Researcher: The target is the bacterial flagellar secretion chaperone FliS: MSAAYMNQYFENQVNTASPEQLLIMLYNGAIRFVGEAEEAMANKKIAYRGERISKAIAILSELSATLDHEIGGEIAANLESLYDYMIRTLLAANVQDDASKLVEVREMLSGMRDTWLDAIDKVRSEQAAEASESVAKKFEAAPAGYRPLAVAL

The starting minibinder is: MTEEERFMRGLRRKQAEIERLRREVDAADGADRERLSIRLTIRSLGALEIYLAFVVYMQAKRAQ

Predicted complex (target, then binder):
């Protein structure tokens, strides 16, 4: 059931979103489902809480399953452990009726998402800087003495 | 060969694999195209996660 839902979600996104957009959308989706579970717990909507938690777990399971351990080695193992911890903590929150565990997972997901956003921005900034350097090198291959505009400013 | 160089070589191999898969998607249609597109998305996402995690790791290492 949850695998079919995730498969359909991937199909819809693969035609319209970059891998970066998809990663962030998955994190935002998981964050939203955990937040909805927090609300359901506070309002004693036990069935809805469990359903929201299951949707969050499906996203985390997919993120964990996509990890490339051949390339990632220890880094991939560490990420897998983080996803496994969050999944176990969500299950425990549901069984124990423990809102603090939901908050913990939502905060972890938010921190990881912000970390990914910062890394994406840094990669993009480095690519932009390299493009500027490439243009500057083109000018420097012309007459000597020209300084890159970015340095002059 | 450094740890960074070893990682980037592996990532370049994966990126070439993803590009071949992209060409397979472009050549396919119907149900085959959908199936291959899902595989392409999953492979691309996994490569991205690992790449970003490595970027974060290297930033923290260099700050030491």
């Amino acid at each position: 059931m949850s695998a079919a839902y995730m498969n359909q979600y991937f199909e819809n996104q693969v035609n319209t979103a970059s891998p970066e957009q998809l990663l962030i959308m998955l994190y935002n989706g998981a964050i939203r489902f955990v937040g909805e579970a927090e609300e359901a717990m506070a309002n004693k909507k036990i069935a809805y809480r469990g359903e929201r938690i299951s949707k969050a777990i499906a996203i985390l399971s997919e993120l964990s399953a996509t990890l490339d351990h051949e390339i990632g080695g220890e880094i991939a193992a560490n990420l897998e452990s983080l996803y496994d911890y969050m999944i176990r903590t969500l299950l425990a929150a549901n069984v124990q009726d423990d809102a603090s565990k939901l908050v913990e997972v939502r905060e972890m997901l938010s921190g990881m998402r912000d970390t990914w956003l910062d890394a994406i921005d840094k990669v993009r900034s480095e690519q932009a800087a390299e493009a500027s350097e490439s243009v500057a090198k083109k000018f420097e291959a012309a007459p000597a003495g020209y300084r890159p505009l970015a340095v002059a400013l | 060969m450094t740890e960074e160089e070893r990682f980037m070589r592996g990532l370049r191999r994966k990126q070439a694999e993803i590009e071949r898969l992209r060409r397979e998607v472009d050549a396919a249609d119907g149900a085959d195209r959908e199936r291959l597109s899902i595989r392409l998305t999953i492979r691309s996402l996994g490569a991205l996660e690992i790449y970003l995690a490595f970027v974060v790791y290297m930033q923290a290492k260099r700050a030491q």

Modeller: All structures and binding effects discussed here are predictions, not measurements.

Researcher: If we swap G46A into the binder, does it hold onto the target any differently?

Modeller: Not really; predicted binding is about the same. In the binder's second helix, G46 only grazes target T66 and D68. Alanine rests against T66, but binder I42 loses its contact with that residue. The starting design remains the template, meaning the best design so far, on which each replacement is made.

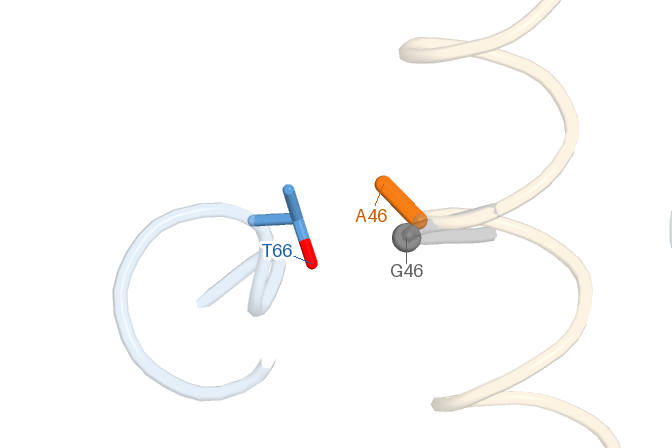
G46A is shown beside target T66, with the old side chain in gray, the new one in orange and the target in blue. Throughout, dashed lines are the polar contacts of just the one model drawn; a bond that most other predictions lack is treated as absent in the text.

Researcher: How does binding shift, if at all, with L45F?

Modeller: It doesn't shift appreciably in the prediction. Binder L45 touches target F10 and L23, while the larger phenylalanine reaches L22, L23, L26, L63 and T66. Nearby binder residues T41, I42 and S44 lose contacts, which may cancel the gain. The template keeps leucine.

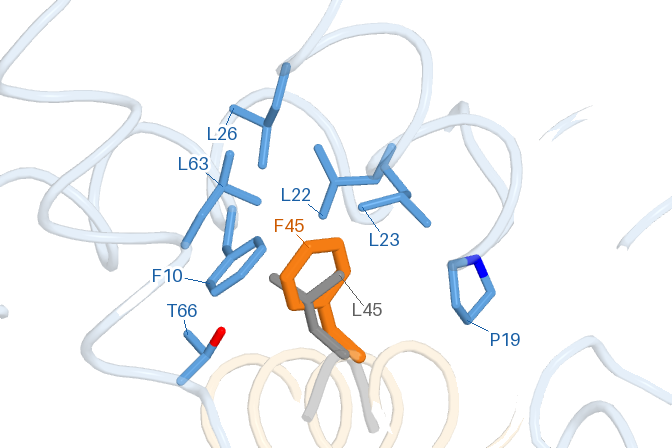
L45F is shown among target F10, L22, L23, L26, L63 and T66.

Researcher: Does Y57F make this a better or a worse binder?

Modeller: Neither; modelled binding stays comparable. Binder Y57, late in the second helix, lies against target I75. Phenylalanine finds no lasting contact, and binder Q59 leaves target K122, suggesting that these contacts contribute little. Tyrosine stays.

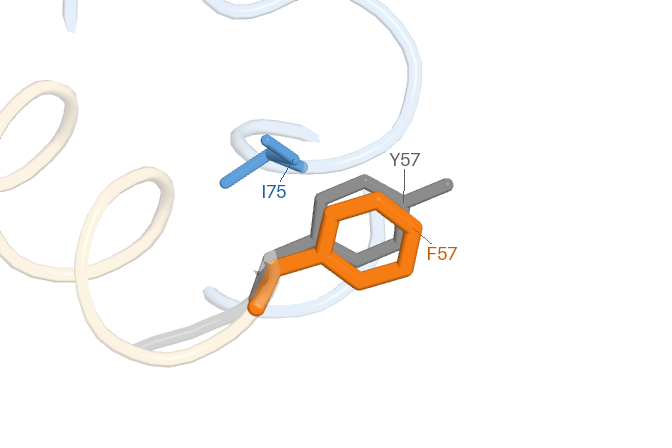
Y57F is shown with target I75.

Researcher: Which direction does binding move with Y57E?

Modeller: Nowhere; predicted binding stays flat. Glutamate only brushes target I75, where tyrosine sits against it. The position seems to need no aromatic ring and to tolerate a charge. The template is unchanged.

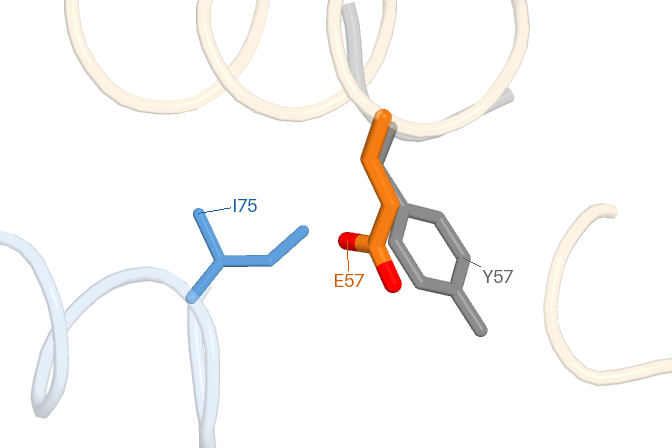
Y57E is shown with target I75.

Researcher: Does I42R sacrifice binding strength?

Modeller: No, predicted strength improves greatly. Binder I42, in the second helix, leans on target T66. Arginine forms a salt bridge with target E62, hydrogen bonds to N7 and lies against F10. Its length and positive charge probably let it engage polar partners that isoleucine cannot. Elsewhere, binder I38 gains target N7, while binder F7 loses target I71. I42R enters the template.

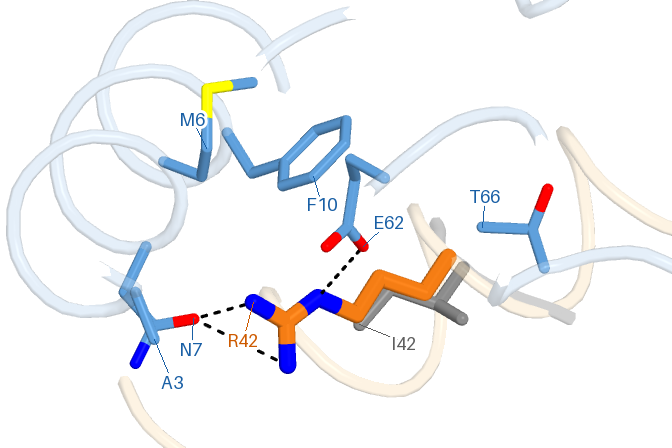
I42R is shown with target N7, F10, E62 and T66.

Researcher: Is A53K predicted to strengthen or weaken binding?

Modeller: It is predicted to weaken it severely. Binder A53 sits against target W116. With lysine, the binder has no reliable placement, so there are no new contacts to interpret. A long, charged side chain plausibly cannot fit where a methyl group meets that ring. Alanine stays.

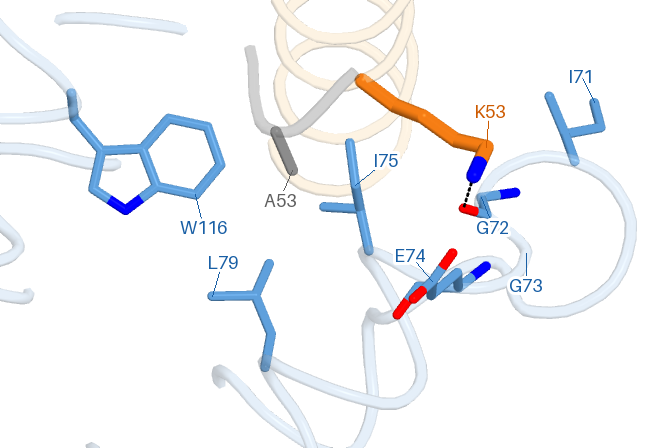
A53K is shown with target I71, I75, L79 and W116.

Researcher: With G46N swapped in, does the binder hold on any differently?

Modeller: Yes, it is predicted to lose much of its hold. Where glycine skims target T66, asparagine hydrogen bonds to that residue's backbone and presses against T66, L67 and D68. However, binder E49 loses its hydrogen bond to T66, and binder I50 loses target I71. Since alanine is tolerated in the earlier round, the likely problem is that a larger side chain disturbs its neighbours. Glycine stays.

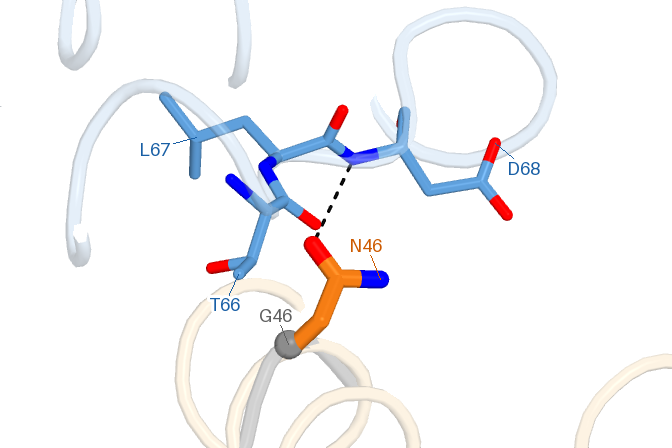
G46N is shown with target T66, L67 and D68.

Researcher: Can you tell me how binding shifts with I38L?

Modeller: Computed binding doesn't really shift. Binder I38, early in the second helix, touches target N7 and E11; leucine touches N7 and F10. This looks like an even trade between similar side chains, and the template keeps isoleucine.

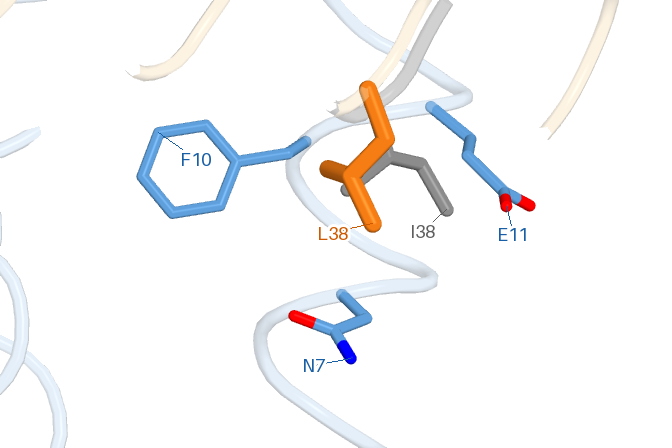
I38L is shown with target N7, F10 and E11.

Researcher: Would you expect a better or a worse binder from E34Q?

Modeller: Neither; expected binding is comparable. Binder E34 lies against target E11, putting like charges close together. Glutamine keeps the contact, removes the charge and adds a hydrogen bond, while binder V55 gains target V123. That attractive chemistry brings no clear benefit, perhaps because water competes for these polar groups. E34 stays.

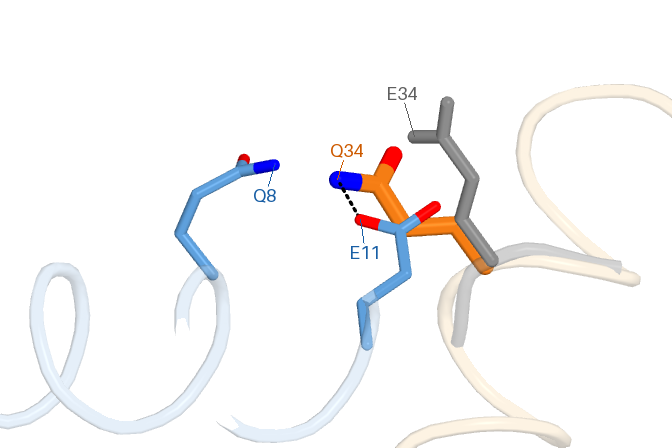
E34Q is shown with target Q8 and E11.

Researcher: Which way does binding move with R42H?

Modeller: Downward, in the prediction. Histidine touches target F10 and T66, but a hydrogen bond replaces the salt bridge to E62, and the bond to N7 disappears. Histidine is shorter and mostly neutral, which supports the inference that reach and charge matter here. The template keeps arginine.

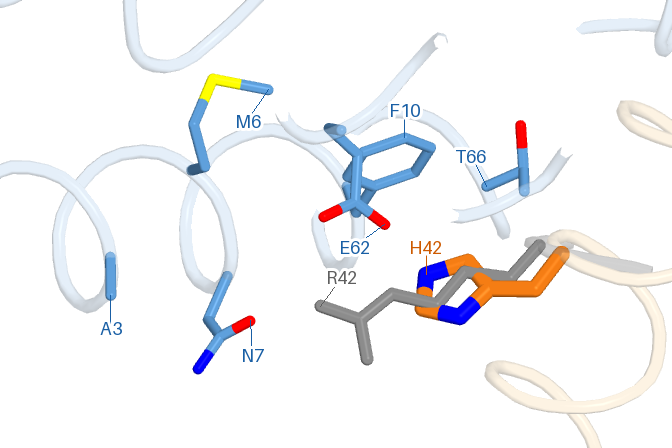
R42H is shown with target N7, F10, E62 and T66.

Researcher: Does E34Y cost any binding strength?

Modeller: Yes, predicted strength is sacrificed. Glutamate touches target E11, whereas tyrosine has no stable partner, and the binder shifts on the target. Losing the charge is an unlikely cause, since glutamine is tolerated. The bulky ring may be responsible, though the contacts don't establish that. E34 stays.

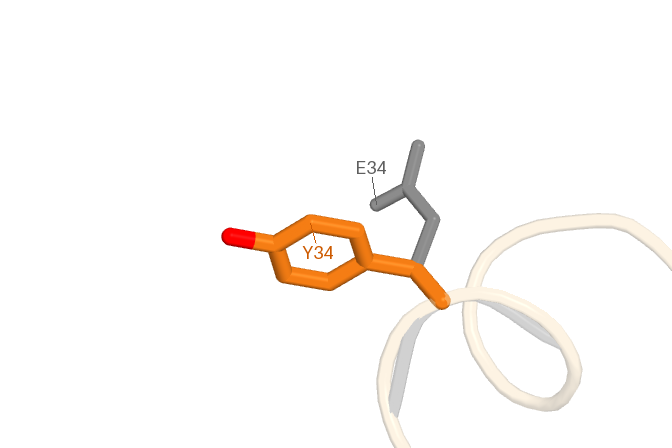
E34Y is shown with the old binder laid onto the new pose and no target residue near enough to draw.

Researcher: Should Y57R strengthen or weaken binding?

Modeller: Neither; predicted binding stays about the same. Arginine preserves the contact with target I75 and adds a salt bridge to E74, while binder V55 gains target V123. With aromatic, acidic and basic residues all comparable, binder position 57 appears to carry little of the interface. Tyrosine stays.

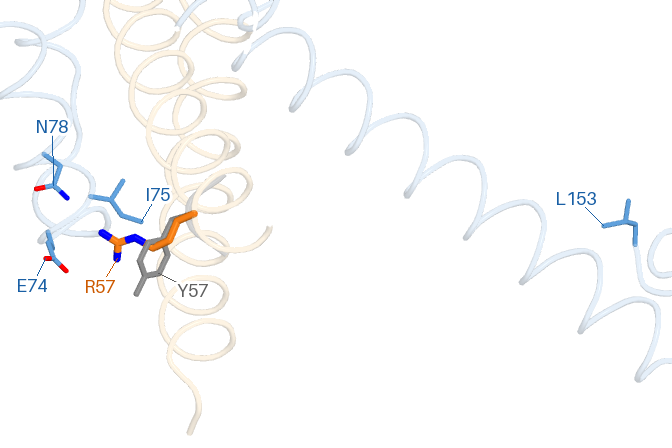
Y57R is shown with target E74, I75, N78 and L153.

Researcher: If we swap in L52N, does the hold on the target change?

Modeller: Yes, the modelled hold is far weaker. Binder L52, in the second helix, nestles against target W116, A119 and I120. Asparagine retains only W116. A polar amide is probably a poor match for this hydrophobic patch, where it would shed water with little in return. Leucine stays.

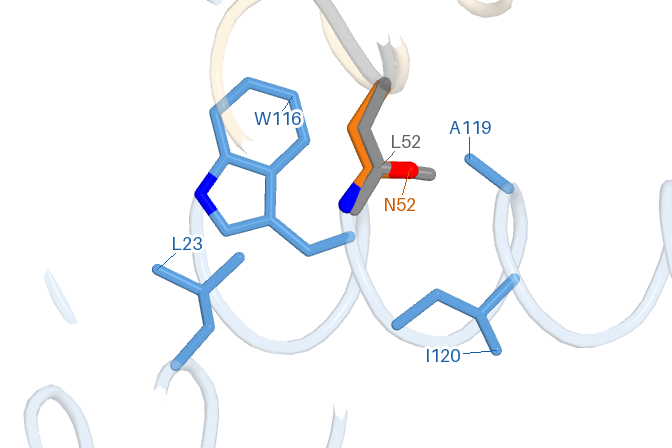
L52N is shown with target L23, W116, A119 and I120.

Researcher: What shift in binding, if any, comes with G10K?

Modeller: Predicted binding shifts upward. Binder G10, in the first helix, hardly reaches target I71, whereas lysine lies against it. Binder K14 gains a salt bridge to target E70 and binder V55 meets target V123, although binder I38 and T41 lose contacts. Lysine's hydrocarbon stem may help by covering I71, and it also favors a helix more than glycine does. G10K joins I42R in the template.

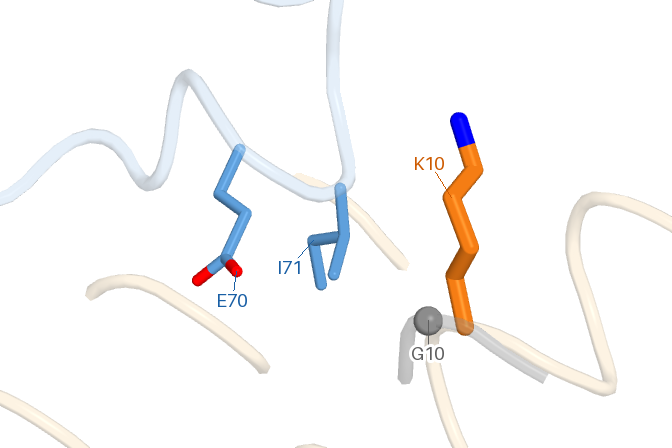
G10K is shown with target E70 and I71.

Researcher: Is the binder better or worse with L48T?

Modeller: Neither; it is predicted to bind comparably. Binder L48 touches target P19, E20 and L23, and the smaller threonine gives up L23. Binder E49 loses its hydrogen bond to target T66, but binder T41 gains one to the backbone of target F10, and binder E34 and I38 add contacts. These changes may balance. Leucine stays.

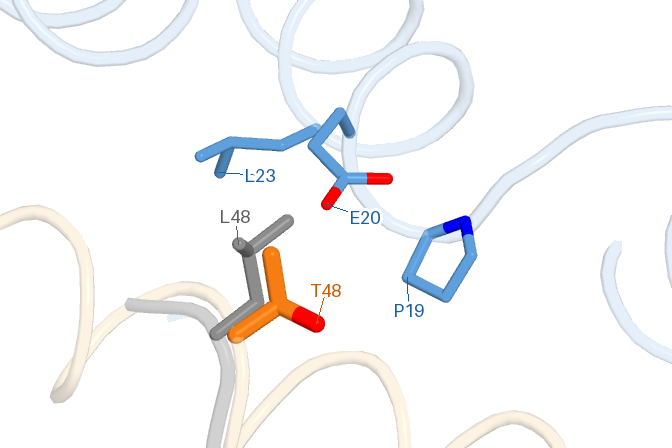
L48T is shown with target P19, E20 and L23.

Researcher: Which direction does binding move with L45F on the present template?

Modeller: Downward, according to the prediction. Binder L45 now touches target L23 and T66, and phenylalanine adds L22, L26 and L63. Meanwhile, binder S44 loses target P19, and binder L48 and E49 both lose target L23. The ring may be displacing its neighbours. The same replacement is neutral on the starting design, so its cost seems to depend on the surrounding sequence. Leucine stays.

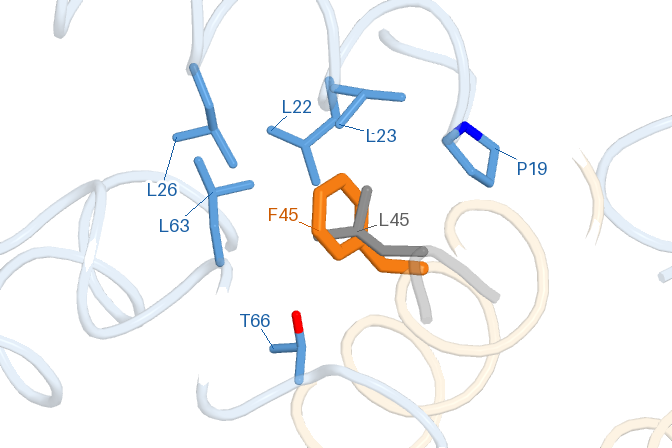
L45F is shown with target P19, L22, L23, L26, L63 and T66.

Researcher: Does L52T sacrifice binding strength?

Modeller: Yes, computed strength falls sharply. Like asparagine, threonine keeps target W116 but loses A119 and I120. Binder Q59 also leaves target K122, while binder T41 gains target F10. Both replacements are smaller and more polar than leucine, so size and hydrophobicity could each matter. The template keeps L52.

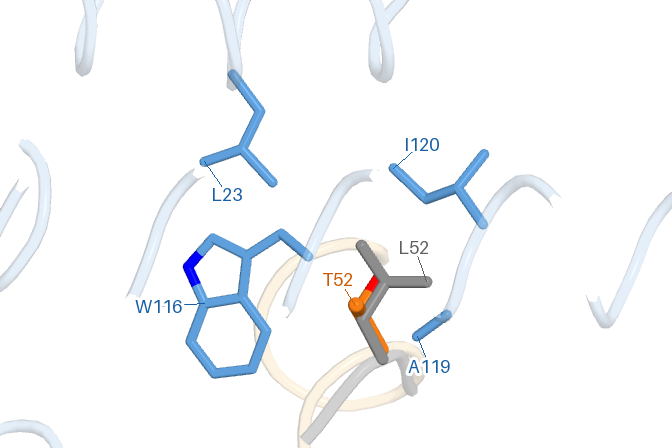
L52T is shown with target L23, W116, A119 and I120.

Researcher: Is I38H predicted to strengthen or weaken binding?

Modeller: Neither; predicted binding is much the same. Binder I38 rests on target E11 in this template, while histidine hydrogen bonds to target N7 instead. Together with the leucine round, this suggests a permissive position. Isoleucine stays.

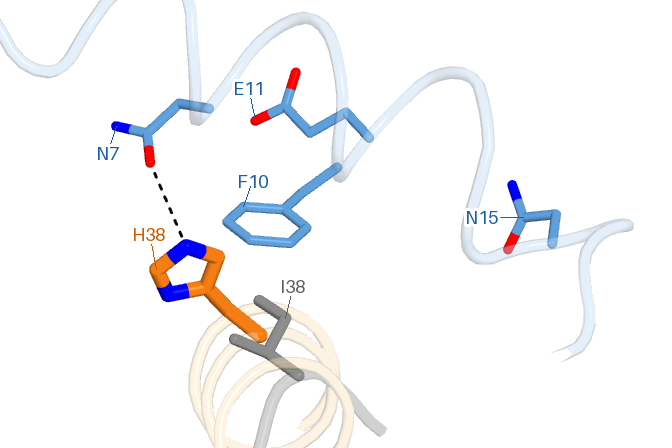
I38H is shown with target N7, F10, E11 and N15.

Researcher: Which design comes out best overall?

Modeller: I42R+G10K, which has a confidently modelled interface and is predicted to bind far better than the start. Its sequence is: MTEEERFMRKLRRKQAEIERLRREVDAADGADRERLSIRLTRRSLGALEIYLAFVVYMQAKRAQ

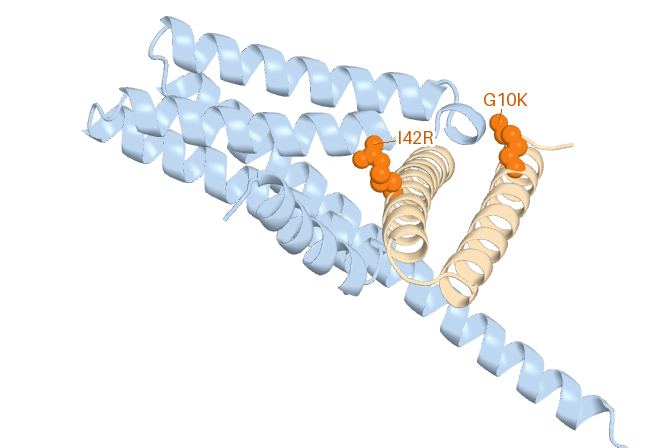
The whole final complex is shown with the target in pale blue, the binder in pale orange and the I42R+G10K side chains as orange spheres.

Researcher: What does this target want from a binder?

Modeller: The predictions favor a long, positive side chain at binder position 42, within reach of target E62, and leucine at binder position 52, against target W116, A119 and I120. They also favor small residues where the second helix seems short of room: glycine or alanine at 46, and alanine at 53. On the first helix, they favor lysine at 10 against target I71, alongside binder K14 and its salt bridges to target D68 and E70.

Binder E49 hydrogen bonds to target T66 and Y83, and binder I50 sits against target D68, I71, G72 and A76, though no round tests either position. Binder positions 38, 48 and 57 tolerate the replacements tried without clear gain.

The predictions argue against smaller polar residues at binder position 52, lysine at 53, asparagine at 46, histidine in place of arginine at 42, and tyrosine at 34. Leucine is safer than phenylalanine at 45. Overall, they favor side chains that suit the local chemistry while leaving their neighbours room to reach the target.